# Side-chain changes in a minibinder designed against BOLA2

The target is BOLA2, a protein from flowering plants.

Target sequence: MGVTKEQVESSLKSKMNPSHLEVIDTSGGCGASFAIEIVSEQFEGKRLLERHRLVNGALEEEMKEIHALSIKKALTPEQWKQQQEPEKSNTAA

Starting binder, 65 residues: DEGFRIEIYDFDDFIKLKLYNRNDRPFPYIVPKDMIFEEMKDGLSYREIIRDFMELALDKFKYIQ

The two are predicted to dock like this:
Amino acid sequence: MGVTKEQVESSLKSKMNPSHLEVIDTSGGCGASFAIEIVSEQFEGKRLLERHRLVNGALEEEMKEIHALSIKKALTPEQWKQQQEPEKSNTAA
Amino acid sequence: DEGFRIEIYDFDDFIKLKLYNRNDRPFPYIVPKDMIFEEMKDGLSYREIIRDFMELALDKFKYIQ
Repeated sequence: MGVTKEQVESSLKSKMNPSHLEVIDTSGGCGASFAIEIVSEQFEGKRLLERHRLVNGALEEEMKEIHALSIKKALTPEQWKQQQEPEKSNTAA
Repeated sequence: DEGFRIEIYDFDDFIKLKLYNRNDRPFPYIVPKDMIFEEMKDGLSYREIIRDFMELALDKFKYIQ
């Protein structure tokens, strides 16, 4: 069928050392499509394209079996913390 | 190889890049627009960012076969 959510999580944990990781099956339960939220210090100083390259490299084997991929968030721990604190300032920039 | 092509679908909240080779199924790669808009703050245009993802998709997906 496809890759399990646990396989995707395991590869990302192994290679990216994330401080936050969420993998969601978006294929209606077939394990063929996943959406990922990943927070890692490895993204520090890296632009969006390079962050995507890191994640895709970590999932090189899984990508042979899945049919679609989405990275919903690829953030540093600091960026993740800022998204979780919508205080009075209400300005994220 | 000469058989690769990419189709780009622009949805409300994301872009879908479908890479085709002639011997296999298409592989959709989905990029949320909020990520793209964050990258545009560095001065890149929307089109430049999409082109970068097209190049990424081609580079990664040649190896799947």

The site combines a helical face of the target, running from Leu48 to Glu65, with a strand beginning at Ala68. The binder meets it with two helices, its third strand and a loop. All structures and outcomes here are computed, not measured, and come from comparing predicted interfaces. Mutations are always in the binder, and each variant is compared with the template, the best design up to that point.

## The third strand and neighboring helices

The first variant changes Tyr29 to Phe, Lys41 to Ile and Asp52 to Phe. Tyr29 hydrogen-bonds to target His52 and lies against Leu69, Asp52 touches target Leu49, and Lys41 has no regular partner. The result is a far poorer predicted binder, with no reliably modelled complex. Losing the tyrosine hydroxyl may contribute, but the mutations cannot be separated.

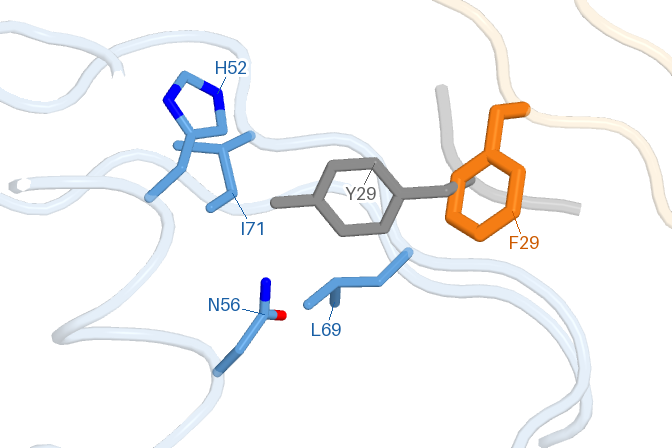
Tyr29 to Phe, with the old side chain gray, the new one orange, and target His52, Asn56, Leu69 and Ile71 blue. These views use one predicted model apiece and draw its polar contacts as dashes; the discussion ignores those that don't recur across predictions.

Next come Phe27 to Tyr, Tyr29 to Arg and Lys41 to Arg. Phe27 rests on target Met63, His67 and Ala68, near Tyr29's contact with Leu69. The calculation strongly disfavors this set and finds no dependable placement. A flexible, charged arginine is plausibly a poor substitute for the ring at position 29.

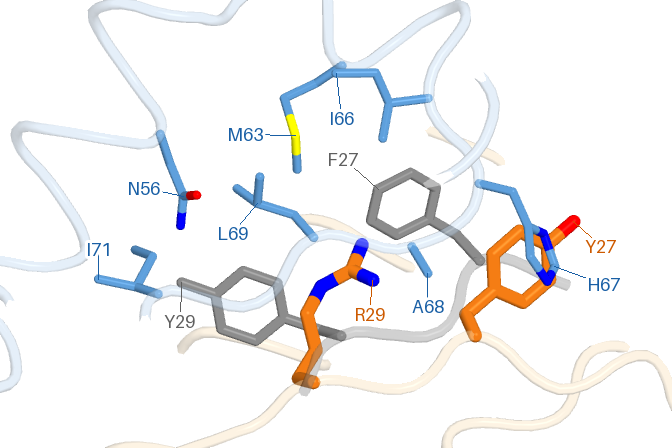
Tyr29 to Arg and Phe27 to Tyr, with target Asn56, Met63, His67, Ala68 and Leu69.

Another variant combines Phe27 to Leu, Glu39 to Gln and Leu44 to Lys. Besides Phe27's packing, this alters Glu39, which forms a salt bridge with target Arg47 and a hydrogen bond to the Leu48 backbone, and Leu44, which grazes Arg47. The combination is predicted to be very harmful, leaving the binding mode unresolved. Removing a negative charge and adding a positive one near the target's arginine could be responsible.

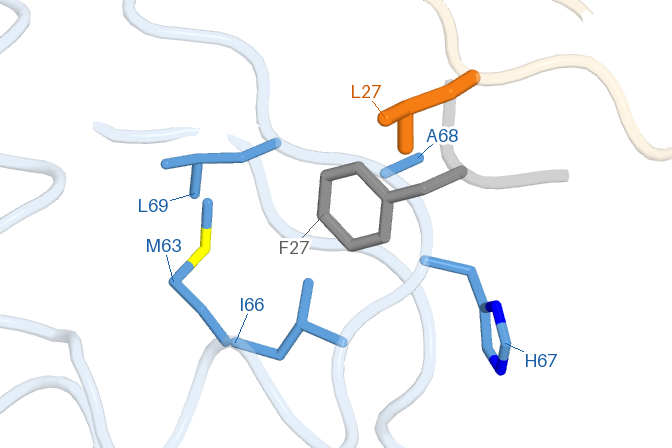
Phe27 to Leu, with target Met63, Ile66, His67, Ala68 and Leu69.

Pro28 to Asp is paired with Met35 to His. The proline touches target Ala68 and makes a backbone hydrogen bond with Leu69, while the methionine lies against target Leu48, Ile71, Lys73 and Ala74. This variant is a better predicted binder and becomes the template. Asp28 adds a backbone bond to target His67, probably because it has the amide hydrogen that proline lacks. His35 keeps the Leu48 contact and hydrogen-bonds to target His52 and the Lys72 backbone. Either mutation could supply the gain.

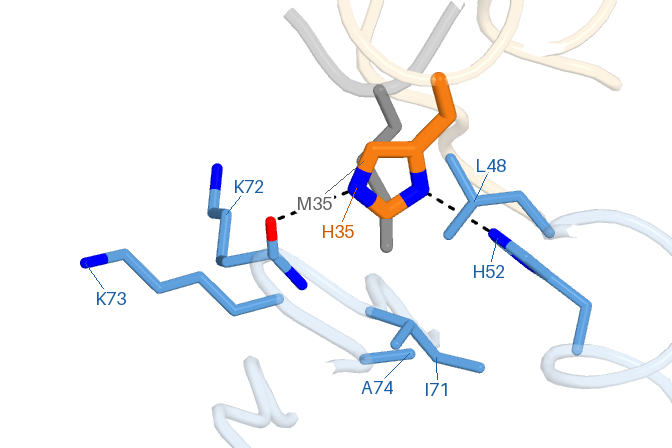
Met35 to His, with target Leu48, His52, Ile71, Lys72, Lys73 and Ala74.

## Contacts along both helices

The next mutations are Asp52 to Ser, Phe53 to Leu and Lys60 to Leu. In the template, Asp52 touches target Leu49, Phe53 touches Leu49 and His52, and Lys60 touches Met63. Together they are predicted to be harmless but bring no gain, so the template stays. Leu53 loses target His52 while Leu60 gains Asn56, and binder Arg25 moves from the target's His67 to nearby backbone. These changes may offset one another.

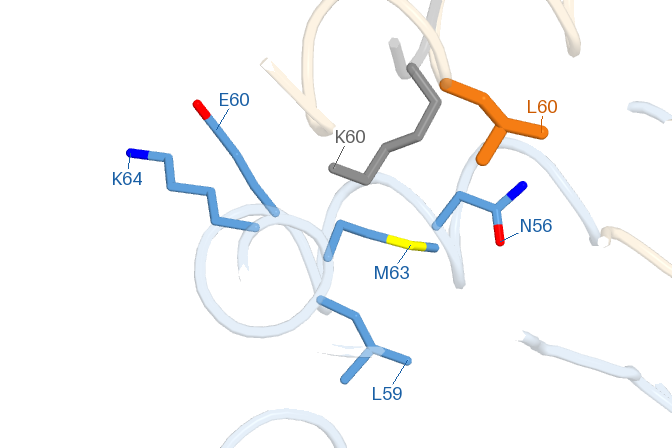
Lys60 to Leu, with target Asn56, Leu59, Glu60, Met63 and Lys64.

Phe27 to Leu returns, with Phe53 to Trp and Tyr63 to His. Phe27 now contacts target Met63, Ile66, His67 and Ala68; Phe53 lies on Leu49 and His52; and Tyr63 only brushes Lys64. The calculation disfavors the variant. Leu27 loses target Met63, Trp53 adds Leu48, and His63 remains peripheral. These contacts offer no clear explanation.

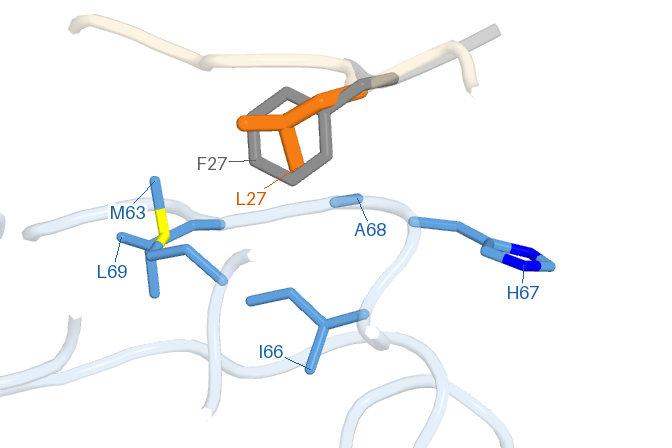
Phe27 to Leu, beside target Met63, Ile66, His67, Ala68 and Leu69.

His35 to Met is tested with Asp42 to Tyr, replacing hydrogen bonds to target His52 and Lys72 and a salt bridge with Arg47. Predicted binding is about unchanged, and the template is retained. Met35 lies against target Leu48 and Ile71 through Lys73, and Tyr42 rests on Arg47. Packing may compensate for the lost polar bonds, which suggests that histidine is not essential at position 35.

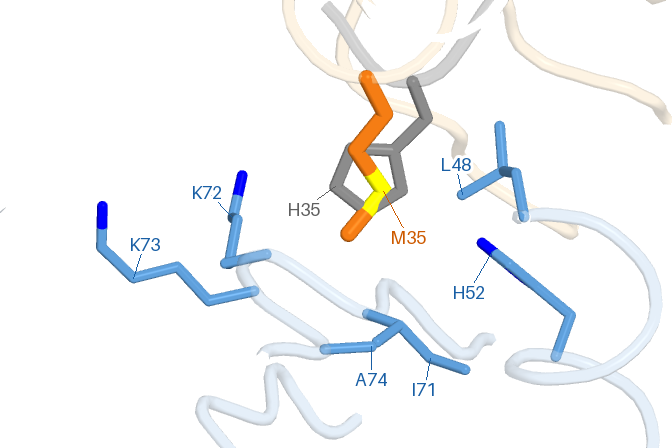
His35 to Met, with target Leu48, His52, Ile71, Lys72, Lys73 and Ala74.

Asp42 to Tyr is then combined with Leu56 to Val and Asp59 to Glu. Asp42 pairs with target Arg47, Leu56 contacts His52 and Arg53, and Asp59 has no lasting contact. The set is predicted to be helpful, and all three mutations are carried forward. Tyr42 lies against target Arg47, Val56 preserves the leucine's contacts, and Glu59 forms a salt bridge with Arg53. Glutamate's extra methylene probably brings the charge within reach, although its contribution is not isolated.

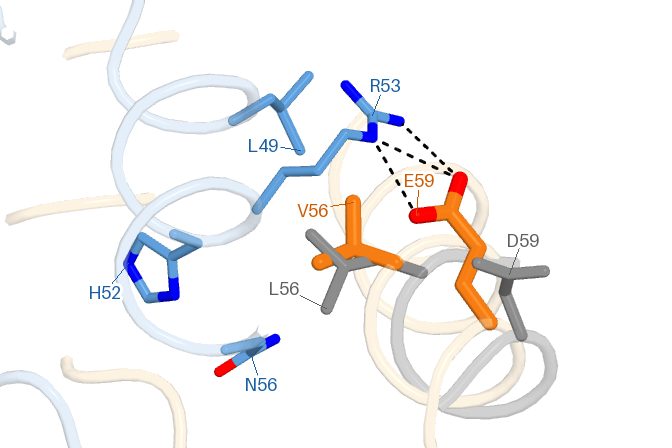
Leu56 to Val and Asp59 to Glu, with target Leu49, His52, Arg53 and Asn56.

## The target's arginines and His52

The following variant carries Glu39 to Arg, Ile49 to Thr and Glu59 to Ile. The glutamates pair with target Arg47 and Arg53, respectively, whereas Ile49 makes no consistent target contact. It is a much poorer predicted binder and cannot be placed with confidence. Both salt bridges become impossible, and Arg39 would likely repel the target's Arg47.

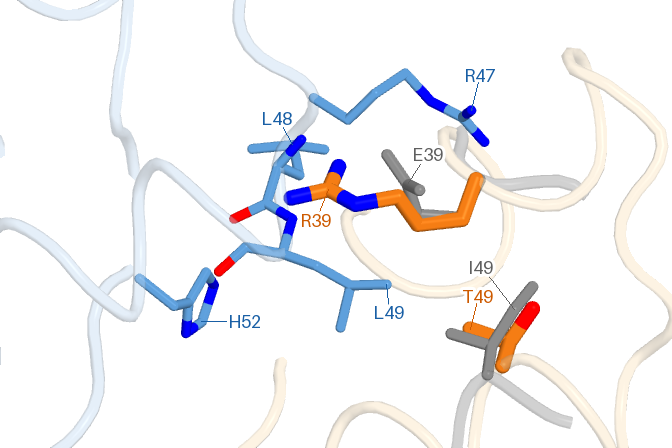
Glu39 to Arg and Ile49 to Thr, overlaid on the template's pose, with target Arg47, Leu48, Leu49 and His52.

Tyr29 to Phe is revisited alongside Pro32 to Thr. In this template the tyrosine hydrogen-bonds to both His52 and Asn56 of the target, and the proline rests on Lys72. The pair is strongly disfavored by the calculation. Phe29 retains only packing against target His52, and Thr32 loses steady contact. The hydroxyl probably matters, though the proline's removal may share the cost.

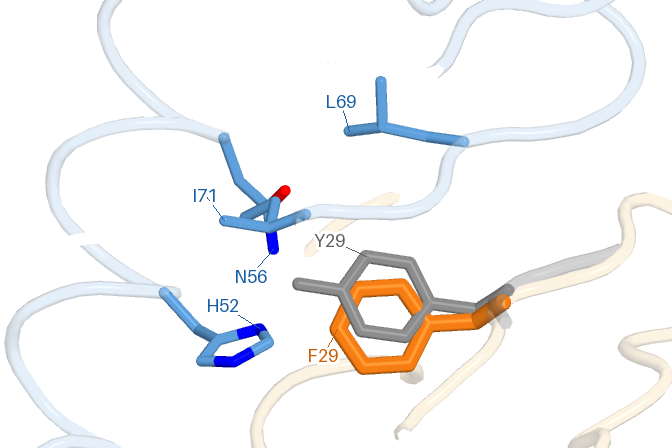
Tyr29 to Phe, with target His52, Asn56, Leu69 and Ile71.

Tyr29 to Trp and Lys60 to Arg replace that same tyrosine and a lysine that now touches target Asn56 and Met63 and pairs with Glu60. These mutations are predicted to be very harmful. Trp29 contacts target His52 without hydrogen bonding, and Arg60 touches only Asn56. Keeping aromatic character and positive charge seems insufficient when the polar groups sit differently.

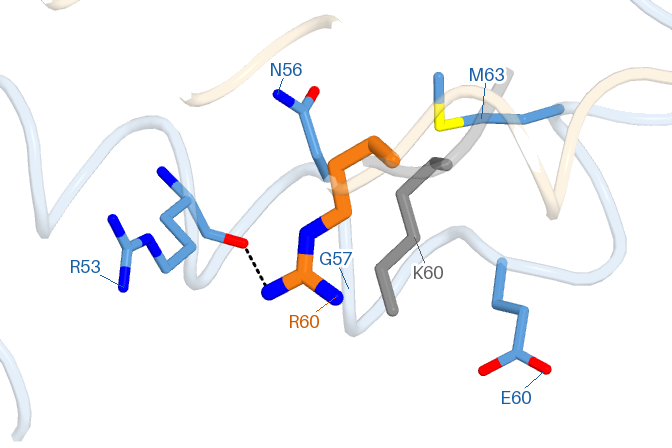
Lys60 to Arg, with target Arg53, Asn56, Gly57, Glu60 and Met63.

His35 to Ser, Glu38 to Leu and Glu59 to Trp follow. His35 and Glu38 both touch target Leu48, His35 also bonds to His52 and Lys72, and Glu59 pairs with Arg53. A far poorer predicted binder results. Ser35 keeps only target Leu48, while Leu38 and Trp59 have no stable partners. Serine may be too short to provide either histidine's bonds or methionine's packing, and the lost salt bridge probably adds to the penalty.

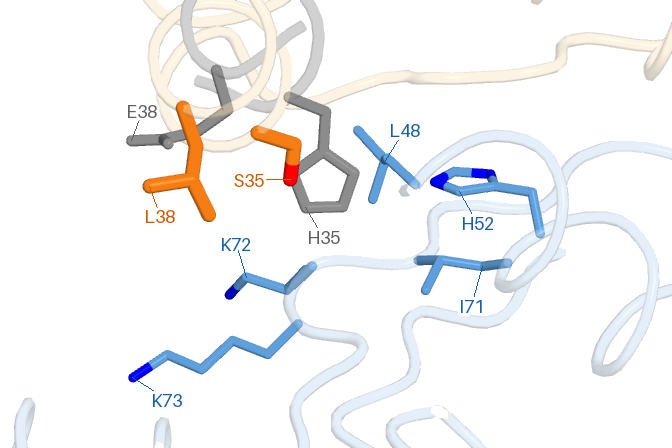
His35 to Ser and Glu38 to Leu, with target Leu48, His52, Ile71, Lys72 and Lys73.

Tyr42 to Trp, Val56 to Ser and Glu59 to Gln alter the residues facing target Arg47, His52 and Arg53. The calculation disfavors them. Trp42 still touches target Arg47, and Ser56 hydrogen-bonds to Arg53 but leaves His52. Gln59 loses its contact despite having glutamate's length, suggesting that charge holds this position to the target.

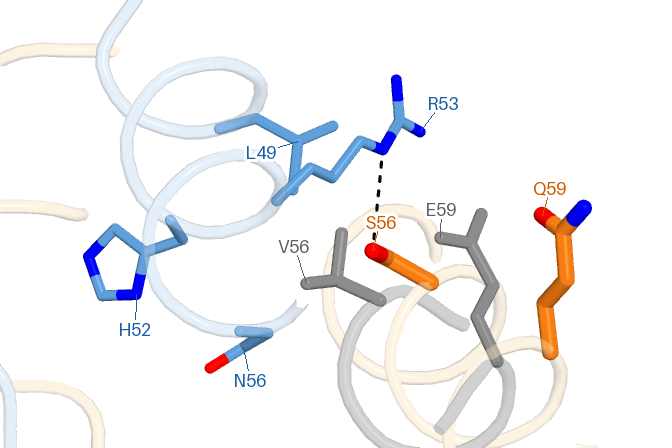
Val56 to Ser and Glu59 to Gln, with target Leu49, His52, Arg53 and Asn56.

Tyr29 to Asn, Glu39 to Ala and Phe53 to Asn affect the bonds to target His52 and Asn56, the bridge to Arg47, and the packing on Leu49 and His52. The variant is predicted to be severely harmful, and no credible complex emerges. The smaller side chains probably strip away too much of the interface at once.

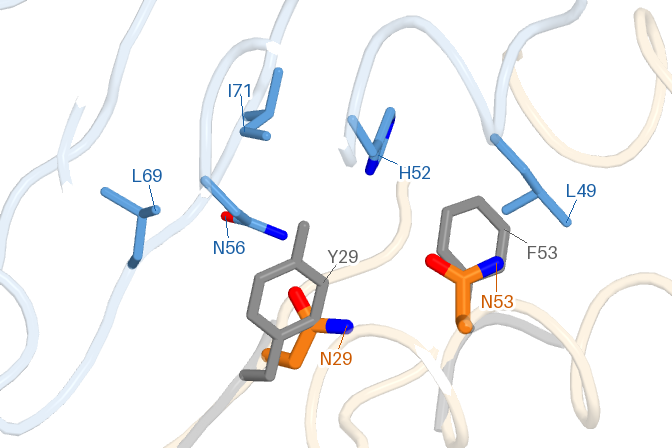
Tyr29 to Asn and Phe53 to Asn, with target Leu49, His52, Asn56, Leu69 and Ile71.

## The rim of the interface

Phe27 to Leu now accompanies Met54 to Glu and Ile64 to Val. Phe27 contacts target Met63 and Ile66 through Ala68, Ile64 touches Met63 and Lys64, and Met54 has no regular target partner. This variant is favored by the calculation and becomes the template. Leu27 keeps target His67 and Ala68, Val64 keeps Lys64, and Glu54 stays out of contact. Binder Arg25 gains a bond to the target's Glu65 backbone, and binder Lys60 reaches Gly57. Smaller side chains may let this edge settle, but Leu27 also occurs in disfavored variants and cannot be credited alone.

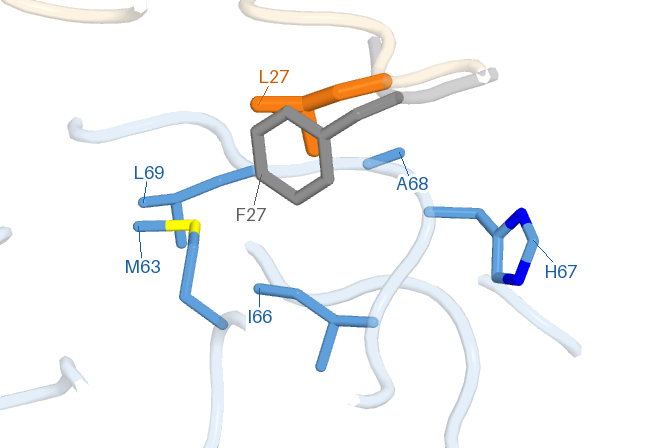
Phe27 to Leu, shown with target Met63, Ile66, His67, Ala68 and Leu69.

Ile15 to Val, Asp52 to Ala and Lys60 to Leu come next. Ile15 makes no steady target contact, Asp52 touches target Leu49, and Lys60 lies on Asn56 and Gly57 while pairing with Glu60. The outcome is a much poorer predicted binder. Ala52 keeps its contact and Leu60 touches target Asn56 and Met63, but the salt bridge disappears, as do binder Arg25's bonds to target Glu65 and Ile66. Leu60 may have been tolerated earlier because that template had no such bridge to lose.

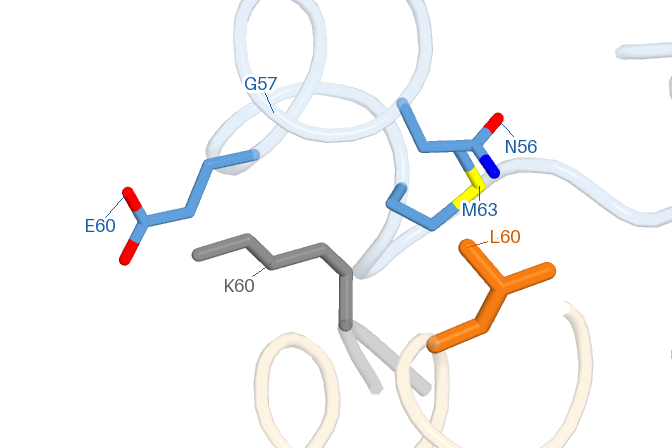
Lys60 to Leu, with target Asn56, Gly57, Glu60 and Met63.

Asn21 to Ser and Leu44 to Lys involve one residue without steady target contact and one that skims target Arg47. They are predicted to be harmful. Neither replacement holds a contact, and binder Arg25 and Lys60 lose target Glu65 and Gly57, respectively. Repulsion between Lys44 and the target's arginine is possible, but the contacts do not establish a cause.

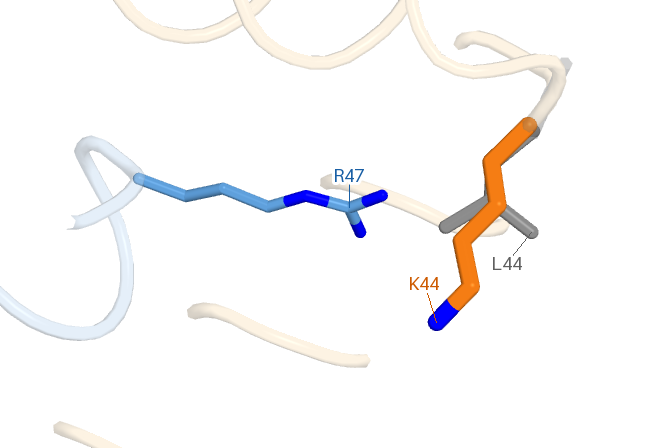
Leu44 to Lys, with target Arg47.

Arg25 to Ile is paired with Leu44 to Ile. Arg25 hydrogen-bonds to the target backbone at Lys64, Glu65 and Ile66, while Leu44 sits at the fringe of Arg47. The calculation strongly disfavors this variant. Ile25 loses steady contact, whereas Ile44 behaves much like leucine. The likelier cause is the loss of arginine's long reach and hydrogen-bond donors.

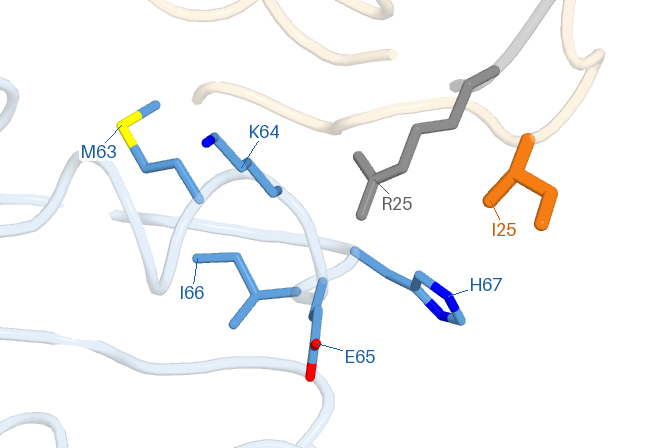
Arg25 to Ile, with target Met63, Lys64, Glu65, Ile66 and His67.

## The interface as a whole

The best design carries Phe27 to Leu, Pro28 to Asp, Met35 to His, Asp42 to Tyr, Met54 to Glu, Leu56 to Val, Asp59 to Glu and Ile64 to Val. It is a far better predicted binder than the start, with a confidently modelled interface.

Its sequence is: DEGFRIEIYDFDDFIKLKLYNRNDRPLDYIVPKDHIFEEMKYGLSYREIIRDFEEVALEKFKYVQ

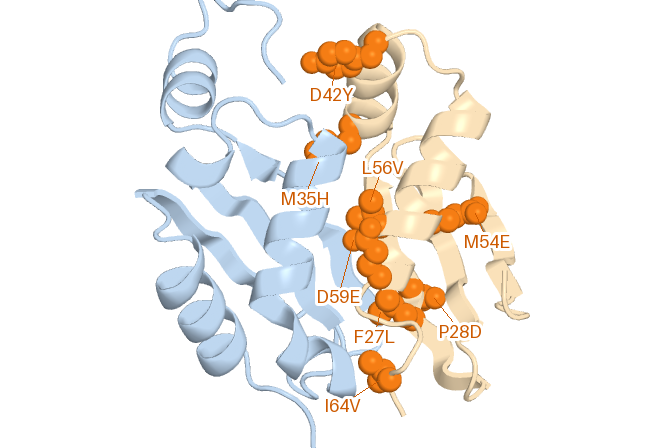
The whole complex, with the target pale blue, the binder pale orange, and side chains that differ from the start as orange spheres.

Although mutations were always tested in groups, the predictions favor a consistent pattern. The binder's third strand should pair with the target backbone at His67 and Leu69, with an amide hydrogen available at position 28. Tyrosine at 29 suits target His52 and Asn56, and arginine at 25 suits the backbone from Lys64 to Ile66. Glutamates at 39 and 59 complement target Arg47 and Arg53, while lysine at 60 complements Glu60. Around target Leu48, Leu49 and His52, the favored design places histidine at 35 (methionine also appears tolerated), phenylalanine at 53 and valine at 56.

The predictions argue against replacing Tyr29, even with another aromatic residue, or removing Arg25. They also disfavor variants that break the salt bridges at 39, 59 or 60, add positive charge near target Arg47, or put serine at 35 or 56.